# Substitutions in a minibinder against a bacterial thioesterase

Target, a bacterial thioesterase: MSQKSYEYHLTVPASAIDVLNHVNNVVYLDWVQIAASKHWNHVTRDYFKDEDPAEERLGINKMAWVVMDHHIKYHGQAFKDDEIVVTTTVVQISGATSQRHTTIKRKGEEKVLVSTVTNWCLLKMPQGRPMRVPVEVLELF

Starting binder, 86 residues: GLGEENETEEERKVEAQVQRVFKEPGEQMDRQGGNIMELFKEAIKKQTPAARAYLRDILEFLVNDPDTPAEQRKRYAEQLAAVKAQ

Structure prediction before any mutation:
Amino acid sequence: MSQKSYEYHLTVPASAIDVLNHVNNVVYLDWVQIAASKHWNHVTRDYFKDEDPAEERLGINKMAWVVMDHHIKYHGQAFKDDEIVVTTTVVQISGATSQRHTTIKRKGEEKVLVSTVTNWCLLKMPQGRPMRVPVEVLELF
Amino acid sequence: GLGEENETEEERKVEAQVQRVFKEPGEQMDRQGGNIMELFKEAIKKQTPAARAYLRDILEFLVNDPDTPAEQRKRYAEQLAAVKAQ
């Protein structure tokens, strides 16, 4: 099965609600980033467990993705106690970059509440310099 | 040297900021708000030479890589020009 997509499920907590009694627009961006992080952790999980402690085979523990930009569209609102599904999909990986499309919906509903396009750059840690995506990483998706 | 600090204290501070923002994958990513451009917007506002050089180096890499998608590369070139104008 393709690992290009990942679902992050949550219940909207009271802490996400602003003074206008709906989810604060900044909170949706947090969910977008959490979903991407969980997806990366999921697809790379075997490399962290089986690597030589002195050096990973691919150096995945020395890779970090950083957001270059988000493009967010707000189509509807979420409220306290809503059951939310955040679906993140890697749609392009090229050079040192990747692009993700993310949708946020209430569970069981087809209406998209928020949609995003996020552009990422891969960095080699600890110096934080850009690195091209290795073919072995491309193959994880 | 007194007049030329290569990988100096300022460069180490930028690297430390990068490491602080980018925690290991997993729980720490859930909370860091890890947008490097947001981090460096504040550093550029403060006019630190090391932060500007680091942002410039990232942008130059992306602009000069033919595999950077064209629309993104155009945006990064505009940002690079802005960083260089400071």
């Amino acid at each position: 099965m393709s690992q290009k997509s990942y679902e992050y499920h949550l219940t909207v907590p009271a802490s996400a609600i602003d003074v206008l009694n709906h989810v604060n627009n900044v909170v949706y961006l947090d969910w977008v980033q959490i979903a991407a992080s969980k997806h990366w952790n999921h697809v790379t999980r075997d490399y962290f467990k089986d690597e030589d402690p002195a050096e990973e085979r691919l150096g995945i523990n020395k890779m970090a993705w950083v957001v270059m930009d988000h493009h967010i569209k707000y189509h509807g609102q979420a409220f306290k106690d809503d059951e939310i599904v955040v679906t993140t999909t890697v749609v392009q990986i090229s050079g040192a970059t990747s692009q993700r499309h993310t949708t946020i919906k209430r569970k069981g509903e087809e209406k998209v509440l928020v949609s995003t396009v996020t552009n990422w750059c891969l960095l080699k840690m600890p110096q934080g310099r850009p690195m091209r995506v290795p073919v072995e990483v491309l193959e994880l998706f | 040297g007194l007049g030329e600090e290569n990988e100096t204290e300022e460069e180490r501070k930028v690297e430390a900021q990068v490491q602080r923002v980018f925690k290991e994958p997993g729980e720490q990513m859930d909370r860091q708000g890890g947008n490097i451009m947001e981090l460096f917007k504040e550093a550029i506002k403060k006019q630190t030479p090391a932060a500007r050089a680091y942002l410039r180096d990232i942008l130059e890499f992306l602009v000069n890589d033919p595999d950077t998608p064209a629309e993104q590369r155009k945006r990064y070139a505009e940002q690079l020009a802005a960083v260089k104008a400071q």

The starting binder covers target strand residues including V66, M68, C121 and L123, and reaches the nearby charges of D69, R129 and R132. All structures and binding changes here are computed, not measured. Each candidate is made from the running best, initially the starting binder.

## 1. M29→F

Binder M29, in helix 1, rests against target S37. With M29→F, predicted affinity holds steady. F29 packs against target A64 and makes a backbone hydrogen bond to S37, but binder Y54 loses target R129, possibly offsetting these additions. The substitution is not kept.

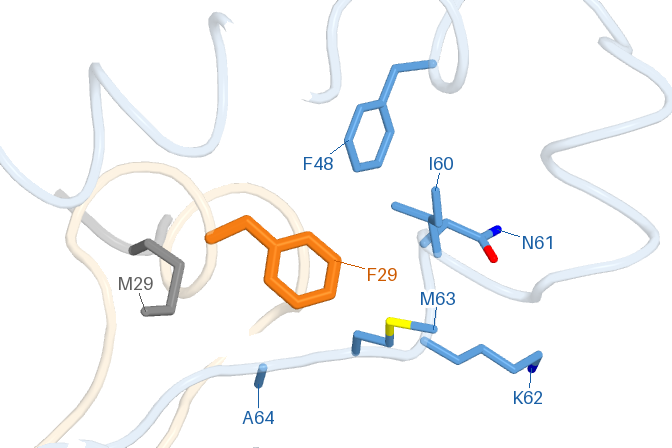
M29→F near target F48, M63 and A64, with the old side chain gray, the new one orange and target residues blue. The close-ups each come from a single predicted structure, whose polar contacts are dashed; the text counts only contacts that most of the models share.

## 2. F22→L and Y54→F

Binder F22 in helix 1 contacts target A64, V66 and L123. Binder Y54 in helix 3 touches target R129 and hydrogen-bonds to the G128 backbone. The variant seems, in the model, to bind about as strongly as the running best, which stays. The pose shifts, L22 disengages, and F54 meets target L123 and G128 without the hydrogen bond. New packing by binder I58 may compensate.

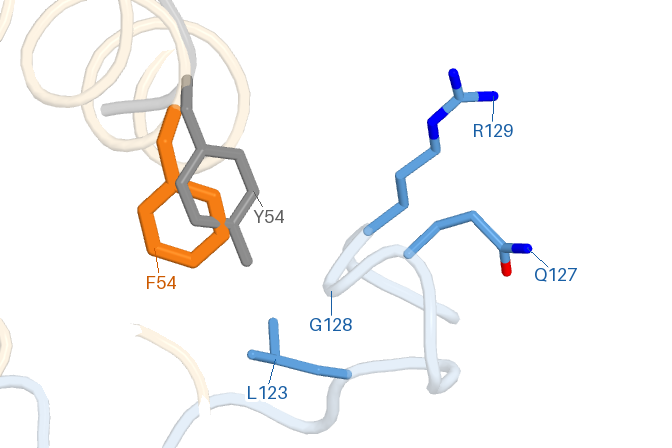
Y54→F beside target L123, G128 and R129.

## 3. F22→L

This substitution alone shrinks the side chain lying on target A64, V66 and L123. Predicted recognition is about equal to that of the running best, and F22 is retained. L22 touches target M125 instead, suggesting that this pose does not depend on the aromatic ring.

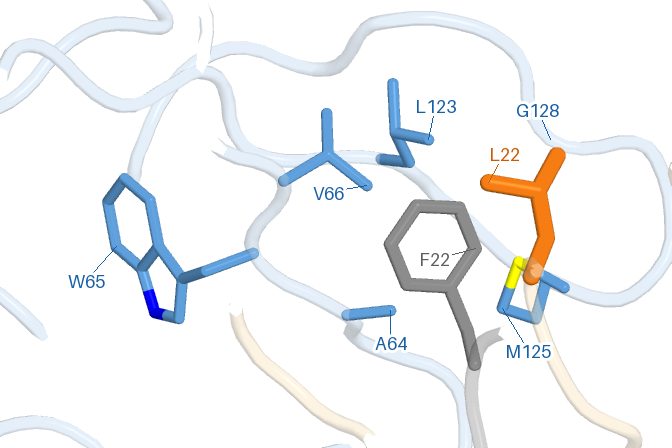
F22→L among target A64, V66, L123 and M125.

## 4. L59→G

Binder L59, in helix 3, only grazes target M68. With L59→G, predicted affinity falls sharply, and the candidate is dropped. No reliable pose emerges. So slight a contact hardly explains the loss; glycine more likely weakens the helix and the binder's internal packing.

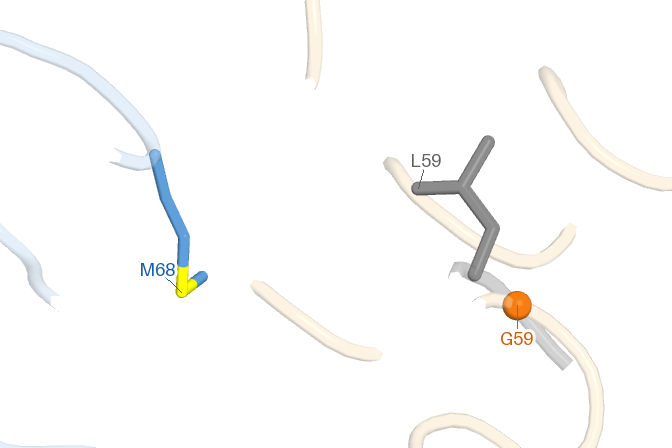
L59→G near target M68.

## 5. D30→A and F61→I

Binder D30 in helix 1 brushes target S37, while binder F61 in helix 3 lies against target A96, P130 and M131. The variant is predicted to bind far less strongly than the running best and is discarded. Its placement is uncertain. Branched isoleucine may fit poorly where the ring lay, although this pair alone cannot assign the cause.

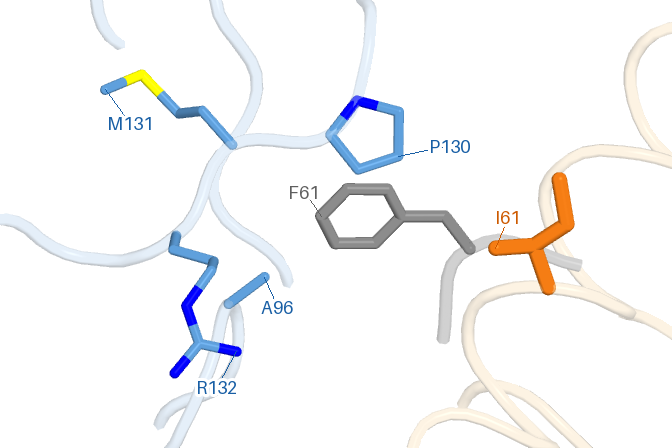
F61→I, overlaid on the earlier pose, beside target A96, P130 and M131.

## 6. E7→L and D30→A

Binder loop residue E7 has no stable target contact, and binder D30 lightly touches target S37. Modelled recognition roughly equals that of the running best, so neither substitution is kept. Neither new residue engages the target, though binder I58 gains target M68. Tolerance of D30→A here points to F61→I as the likelier problem in candidate 5.

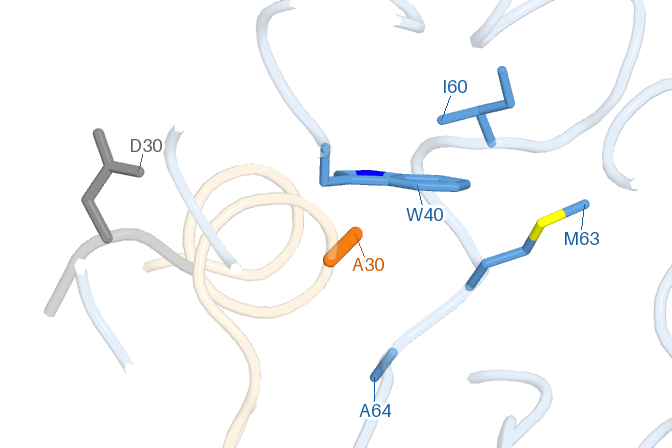
D30→A with target W40, I60, M63 and A64.

## 7. L62→N and D65→S

Binder L62 in helix 3 sits on target M68 and C121, and binder loop residue D65 forms a salt bridge with target R132. With both substitutions, predicted affinity drops steeply, and the pair is rejected. The model finds no dependable pose. A polar amide on a hydrophobic patch, the missing charge pair, or both could be responsible.

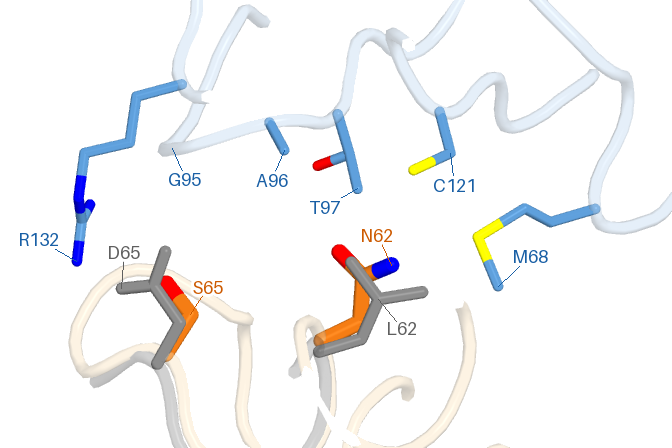
L62→N and D65→S near target M68, C121 and R132.

## 8. G26→Q and D30→A

In binder helix 1, G26 makes no lasting target contact and D30 skims target S37. The variant is predicted to bind far more strongly than the running best and replaces it.

The pose shifts: Q26 packs against target D69 and H70, and A30 against target N25 and V26. Binder F22 moves from target V66 and L123 to M68. Glutamine probably adds contact surface and steadies the helix. D30→A brings no gain in candidate 6, but may cooperate with G26→Q here.

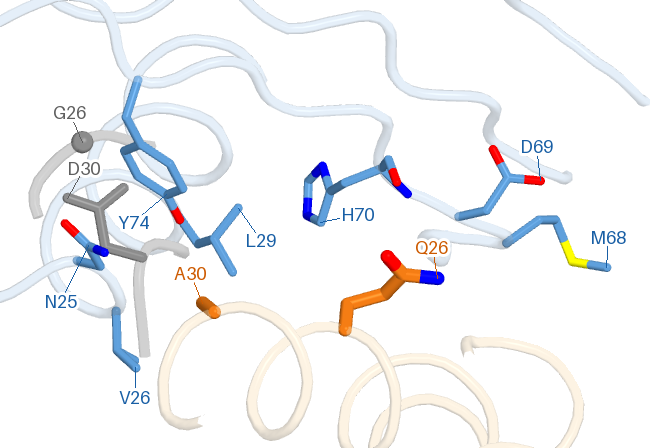
G26→Q and D30→A with target N25, V26, D69 and H70.

## 9. E4→Q and E27→P

Binder loop residue E4 has no regular target partner. Binder E27 in helix 1 touches target V26 and lies near the like charge of target D30. Predicted recognition is much poorer than in the running best, which stands. Q4 stays unengaged, P27 meets target W40 in a shifted pose, and binder F22 loses target M68. Proline may distort the helix, or the pose may depend on glutamate.

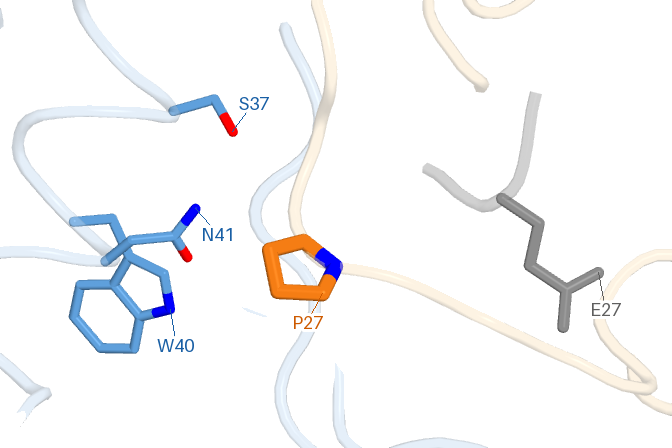
E27→P near target S37, W40 and N41.

## 10. V18→I and K23→M

In binder helix 1, V18 contacts target V66, while K23 just reaches target D30 and Q33. With these substitutions, predicted affinity rises, and both are carried forward. M23 packs against target Q33, V67 and H70, whereas I18 makes only light contacts. Binder Q19 gains a hydrogen bond to the target V67 backbone. Uncharged methionine may settle against the strand better than lysine, but neither substitution is tested alone.

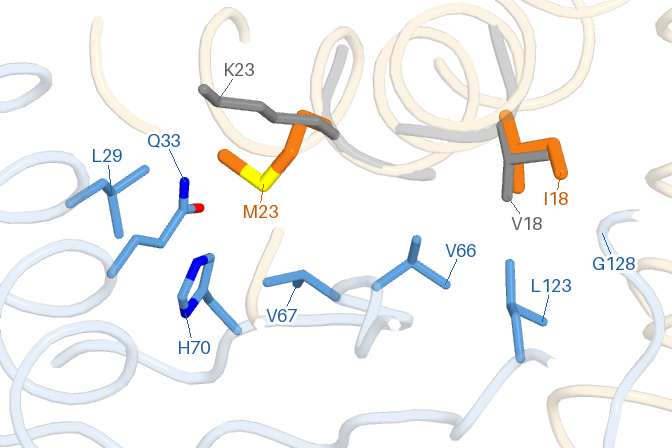
V18→I and K23→M among target Q33, V66, V67 and H70.

## 11. E15→R and D65→E

Binder E15 in helix 1 grazes target A64, W65, V66 and M125, and binder D65 pairs with target R132. The variant is expected to bind much less strongly than the running best and is set aside. E65 preserves the salt bridge, but the pose shifts, R15 meets target Q127, and binder Q19 loses target V66 and V67. The charge reversal is a plausible, unisolated cause.

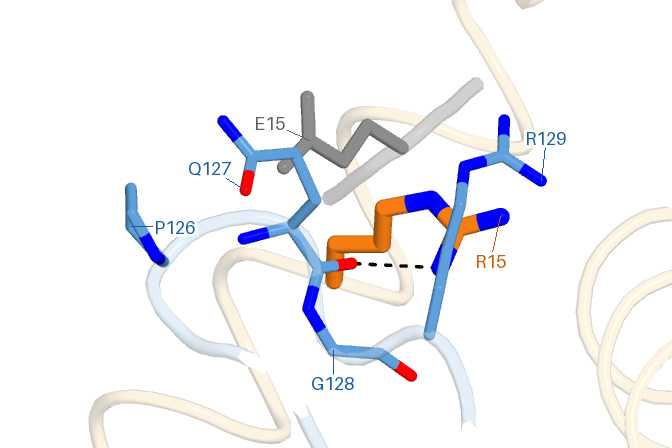
E15→R beside target P126, Q127, G128 and R129.

## 12. L2→A and E11→P

Binder loop residue L2 contacts target A36, S37, W40, W65 and W120, with a backbone hydrogen bond to W65. Binder E11 in helix 1 forms a salt bridge with target K62 and touches M125 and P126. Computed recognition about matches that of the running best, which is unchanged. A2 disengages and P11 keeps only target P126, so the lost contacts may contribute little.

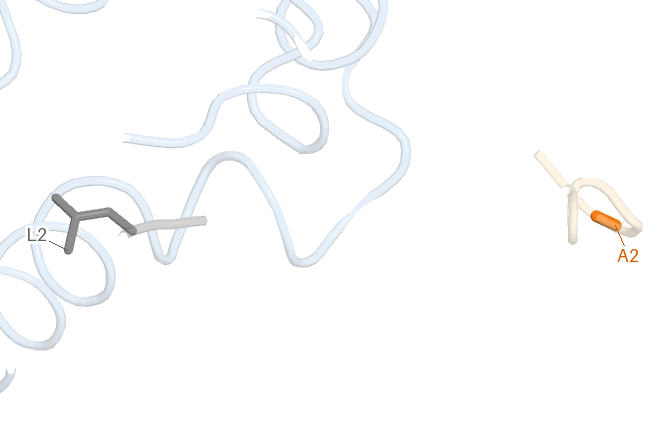
L2→A, with no target residue close enough to draw.

## 13. M23→L and Y54→T

Binder M23 lies against target Q33, V67 and H70, while binder Y54 brushes target Q127 and G128. With this pair, predicted affinity stays level, and neither substitution is adopted. L23 retains only target Q33, and T54 has no persistent contact. New packing by binder E15 and I18 may balance the losses.

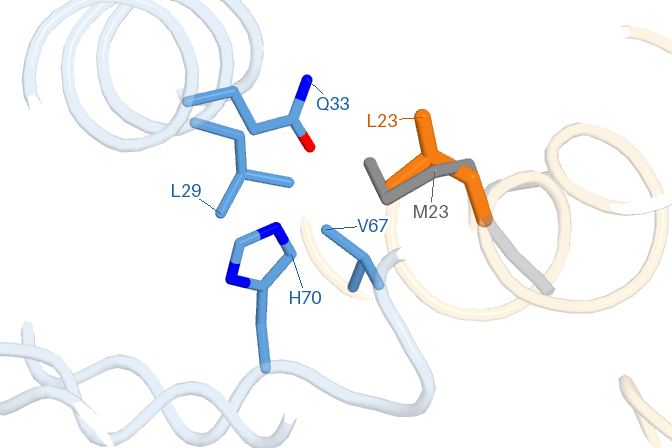
M23→L near target L29, Q33, V67 and H70.

## 14. G3→V and A30→M

Binder loop residue G3 skims target W40 and M63, and binder A30 contacts target N25 and V26. In the model, the variant seems to bind about as strongly as the running best, which remains. V3 grazes target S37, and M30 additionally reaches target L29 and I72. Binder M23 loses target Q33 and binder Q26 loses target D69, perhaps cancelling the benefit.

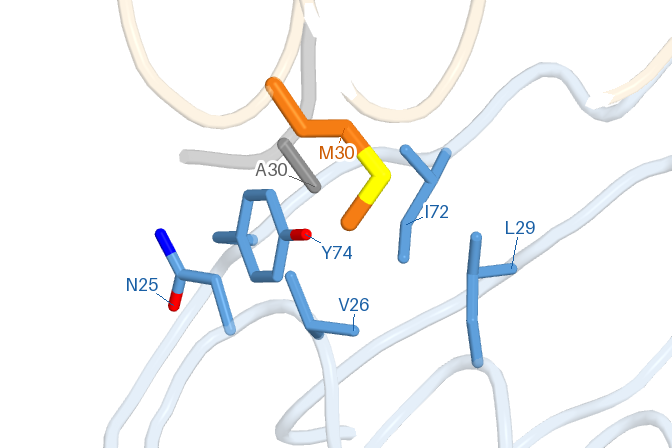
A30→M among target N25, V26, L29 and I72.

## 15. L2→E and F61→Y

Binder L2 occupies the patch around target W40, W65 and W120, while binder F61 rests on target A96 and P130. Predicted recognition is on a par with the running best, and the pair is not kept. E2 touches target A64 and hydrogen-bonds to the W65 backbone. Y61 holds target P130, suggesting that another aromatic ring can serve here.

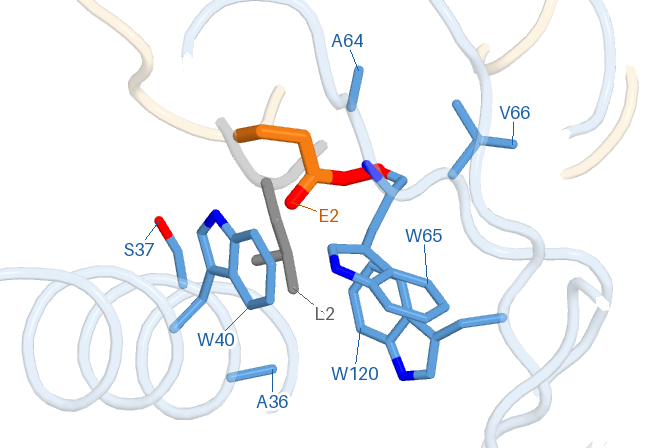
L2→E near target W40, A64, W65 and W120.

## 16. E27→I and D57→I

Binder E27 touches target V26 near target D30, and binder D57 in helix 3 lightly meets target P130. With both replaced, predicted affinity falls greatly, and the candidate is dropped. I57 makes only faint contacts, I27 lands on target M125 in a shifted pose, and binder Q19 loses target V66 and V67. As in candidate 9, E27 may help set the pose, although neither candidate isolates it.

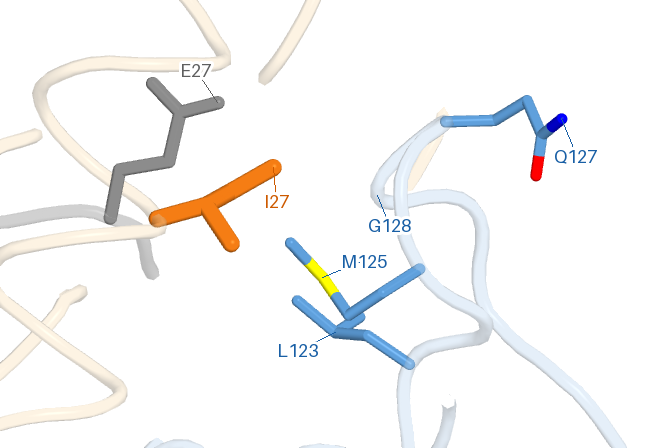
E27→I beside target L123, M125, Q127 and G128.

## 17. E7→L

Binder loop residue E7 now grazes target A64. The variant is predicted to bind more strongly than the running best and takes its place. L7 packs against target K62 and M125, and binder D57 gains a salt bridge with target R129. Leucine probably suits methionine and the hydrocarbon part of lysine, which it does not engage in the earlier pose of candidate 6.

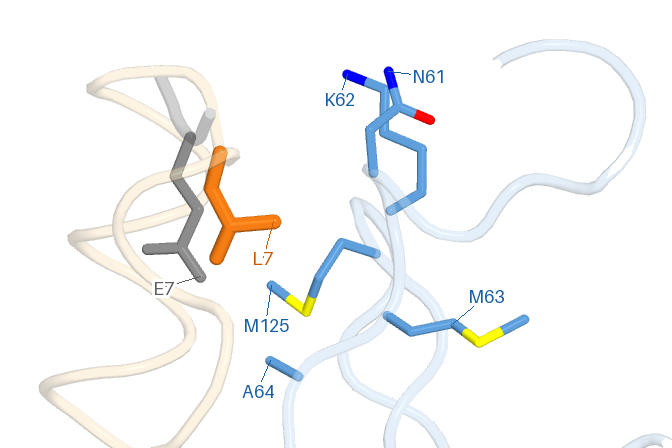
E7→L with target K62, A64 and M125.

## 18. D67→L

Binder loop residue D67 makes a backbone hydrogen bond to target S94 and a salt bridge with R132. Predicted recognition is about equal to that of the running best, so aspartate stays. L67 keeps the hydrogen bond and packs against target G95 and R132, which may make up for the lost charge pair.

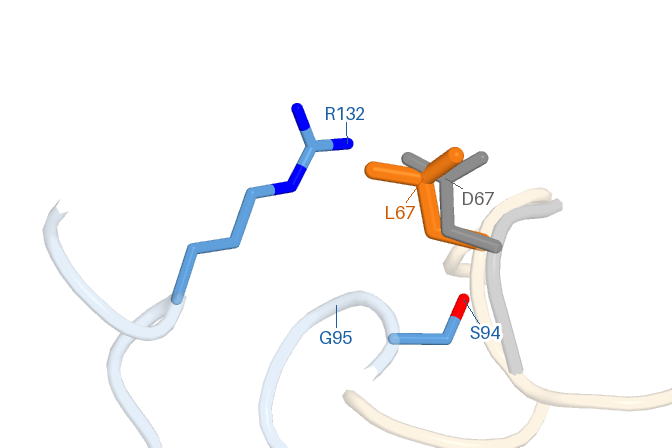
D67→L beside target S94, G95 and R132.

## What the predictions favor

Candidate 17 is the best overall, with far stronger predicted binding than the start. It carries E7→L, V18→I, K23→M, G26→Q and D30→A.

Final binder: GLGEENLTEEERKVEAQIQRVFMEPQEQMARQGGNIMELFKEAIKKQTPAARAYLRDILEFLVNDPDTPAEQRKRYAEQLAAVKAQ

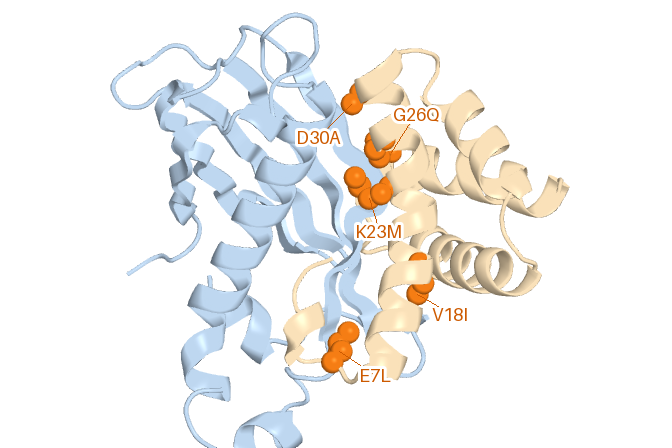
The final complex, with the target pale blue, the binder pale orange and side chains that differ from the start as orange spheres.

The predictions favor a hydrophobic center, with binder F22, I58, L62 and Y76 around target M68 and an aromatic residue at binder position 61 against target P130. Complementary charges border it: binder D57 pairs with target R129, binder D65 and D67 with target R132, and binder R75 with target D69. The charge at position 67 appears dispensable.

Along binder helix 1, the favored combination places glutamines at 19 and 26 against target V67 and H70, hydrophobic side chains at 18 and 23, and alanine or methionine at 30. In that pose, leucine at binder position 7 adds useful packing, whereas positions 2 and 54 tolerate varied side chains.

The predictions disfavor glycine at binder position 59. With less certainty, because the evidence comes from paired substitutions, they also disfavor isoleucine at 61, asparagine at 62 combined with loss of the acid at 65, arginine at 15, and proline or isoleucine in place of E27.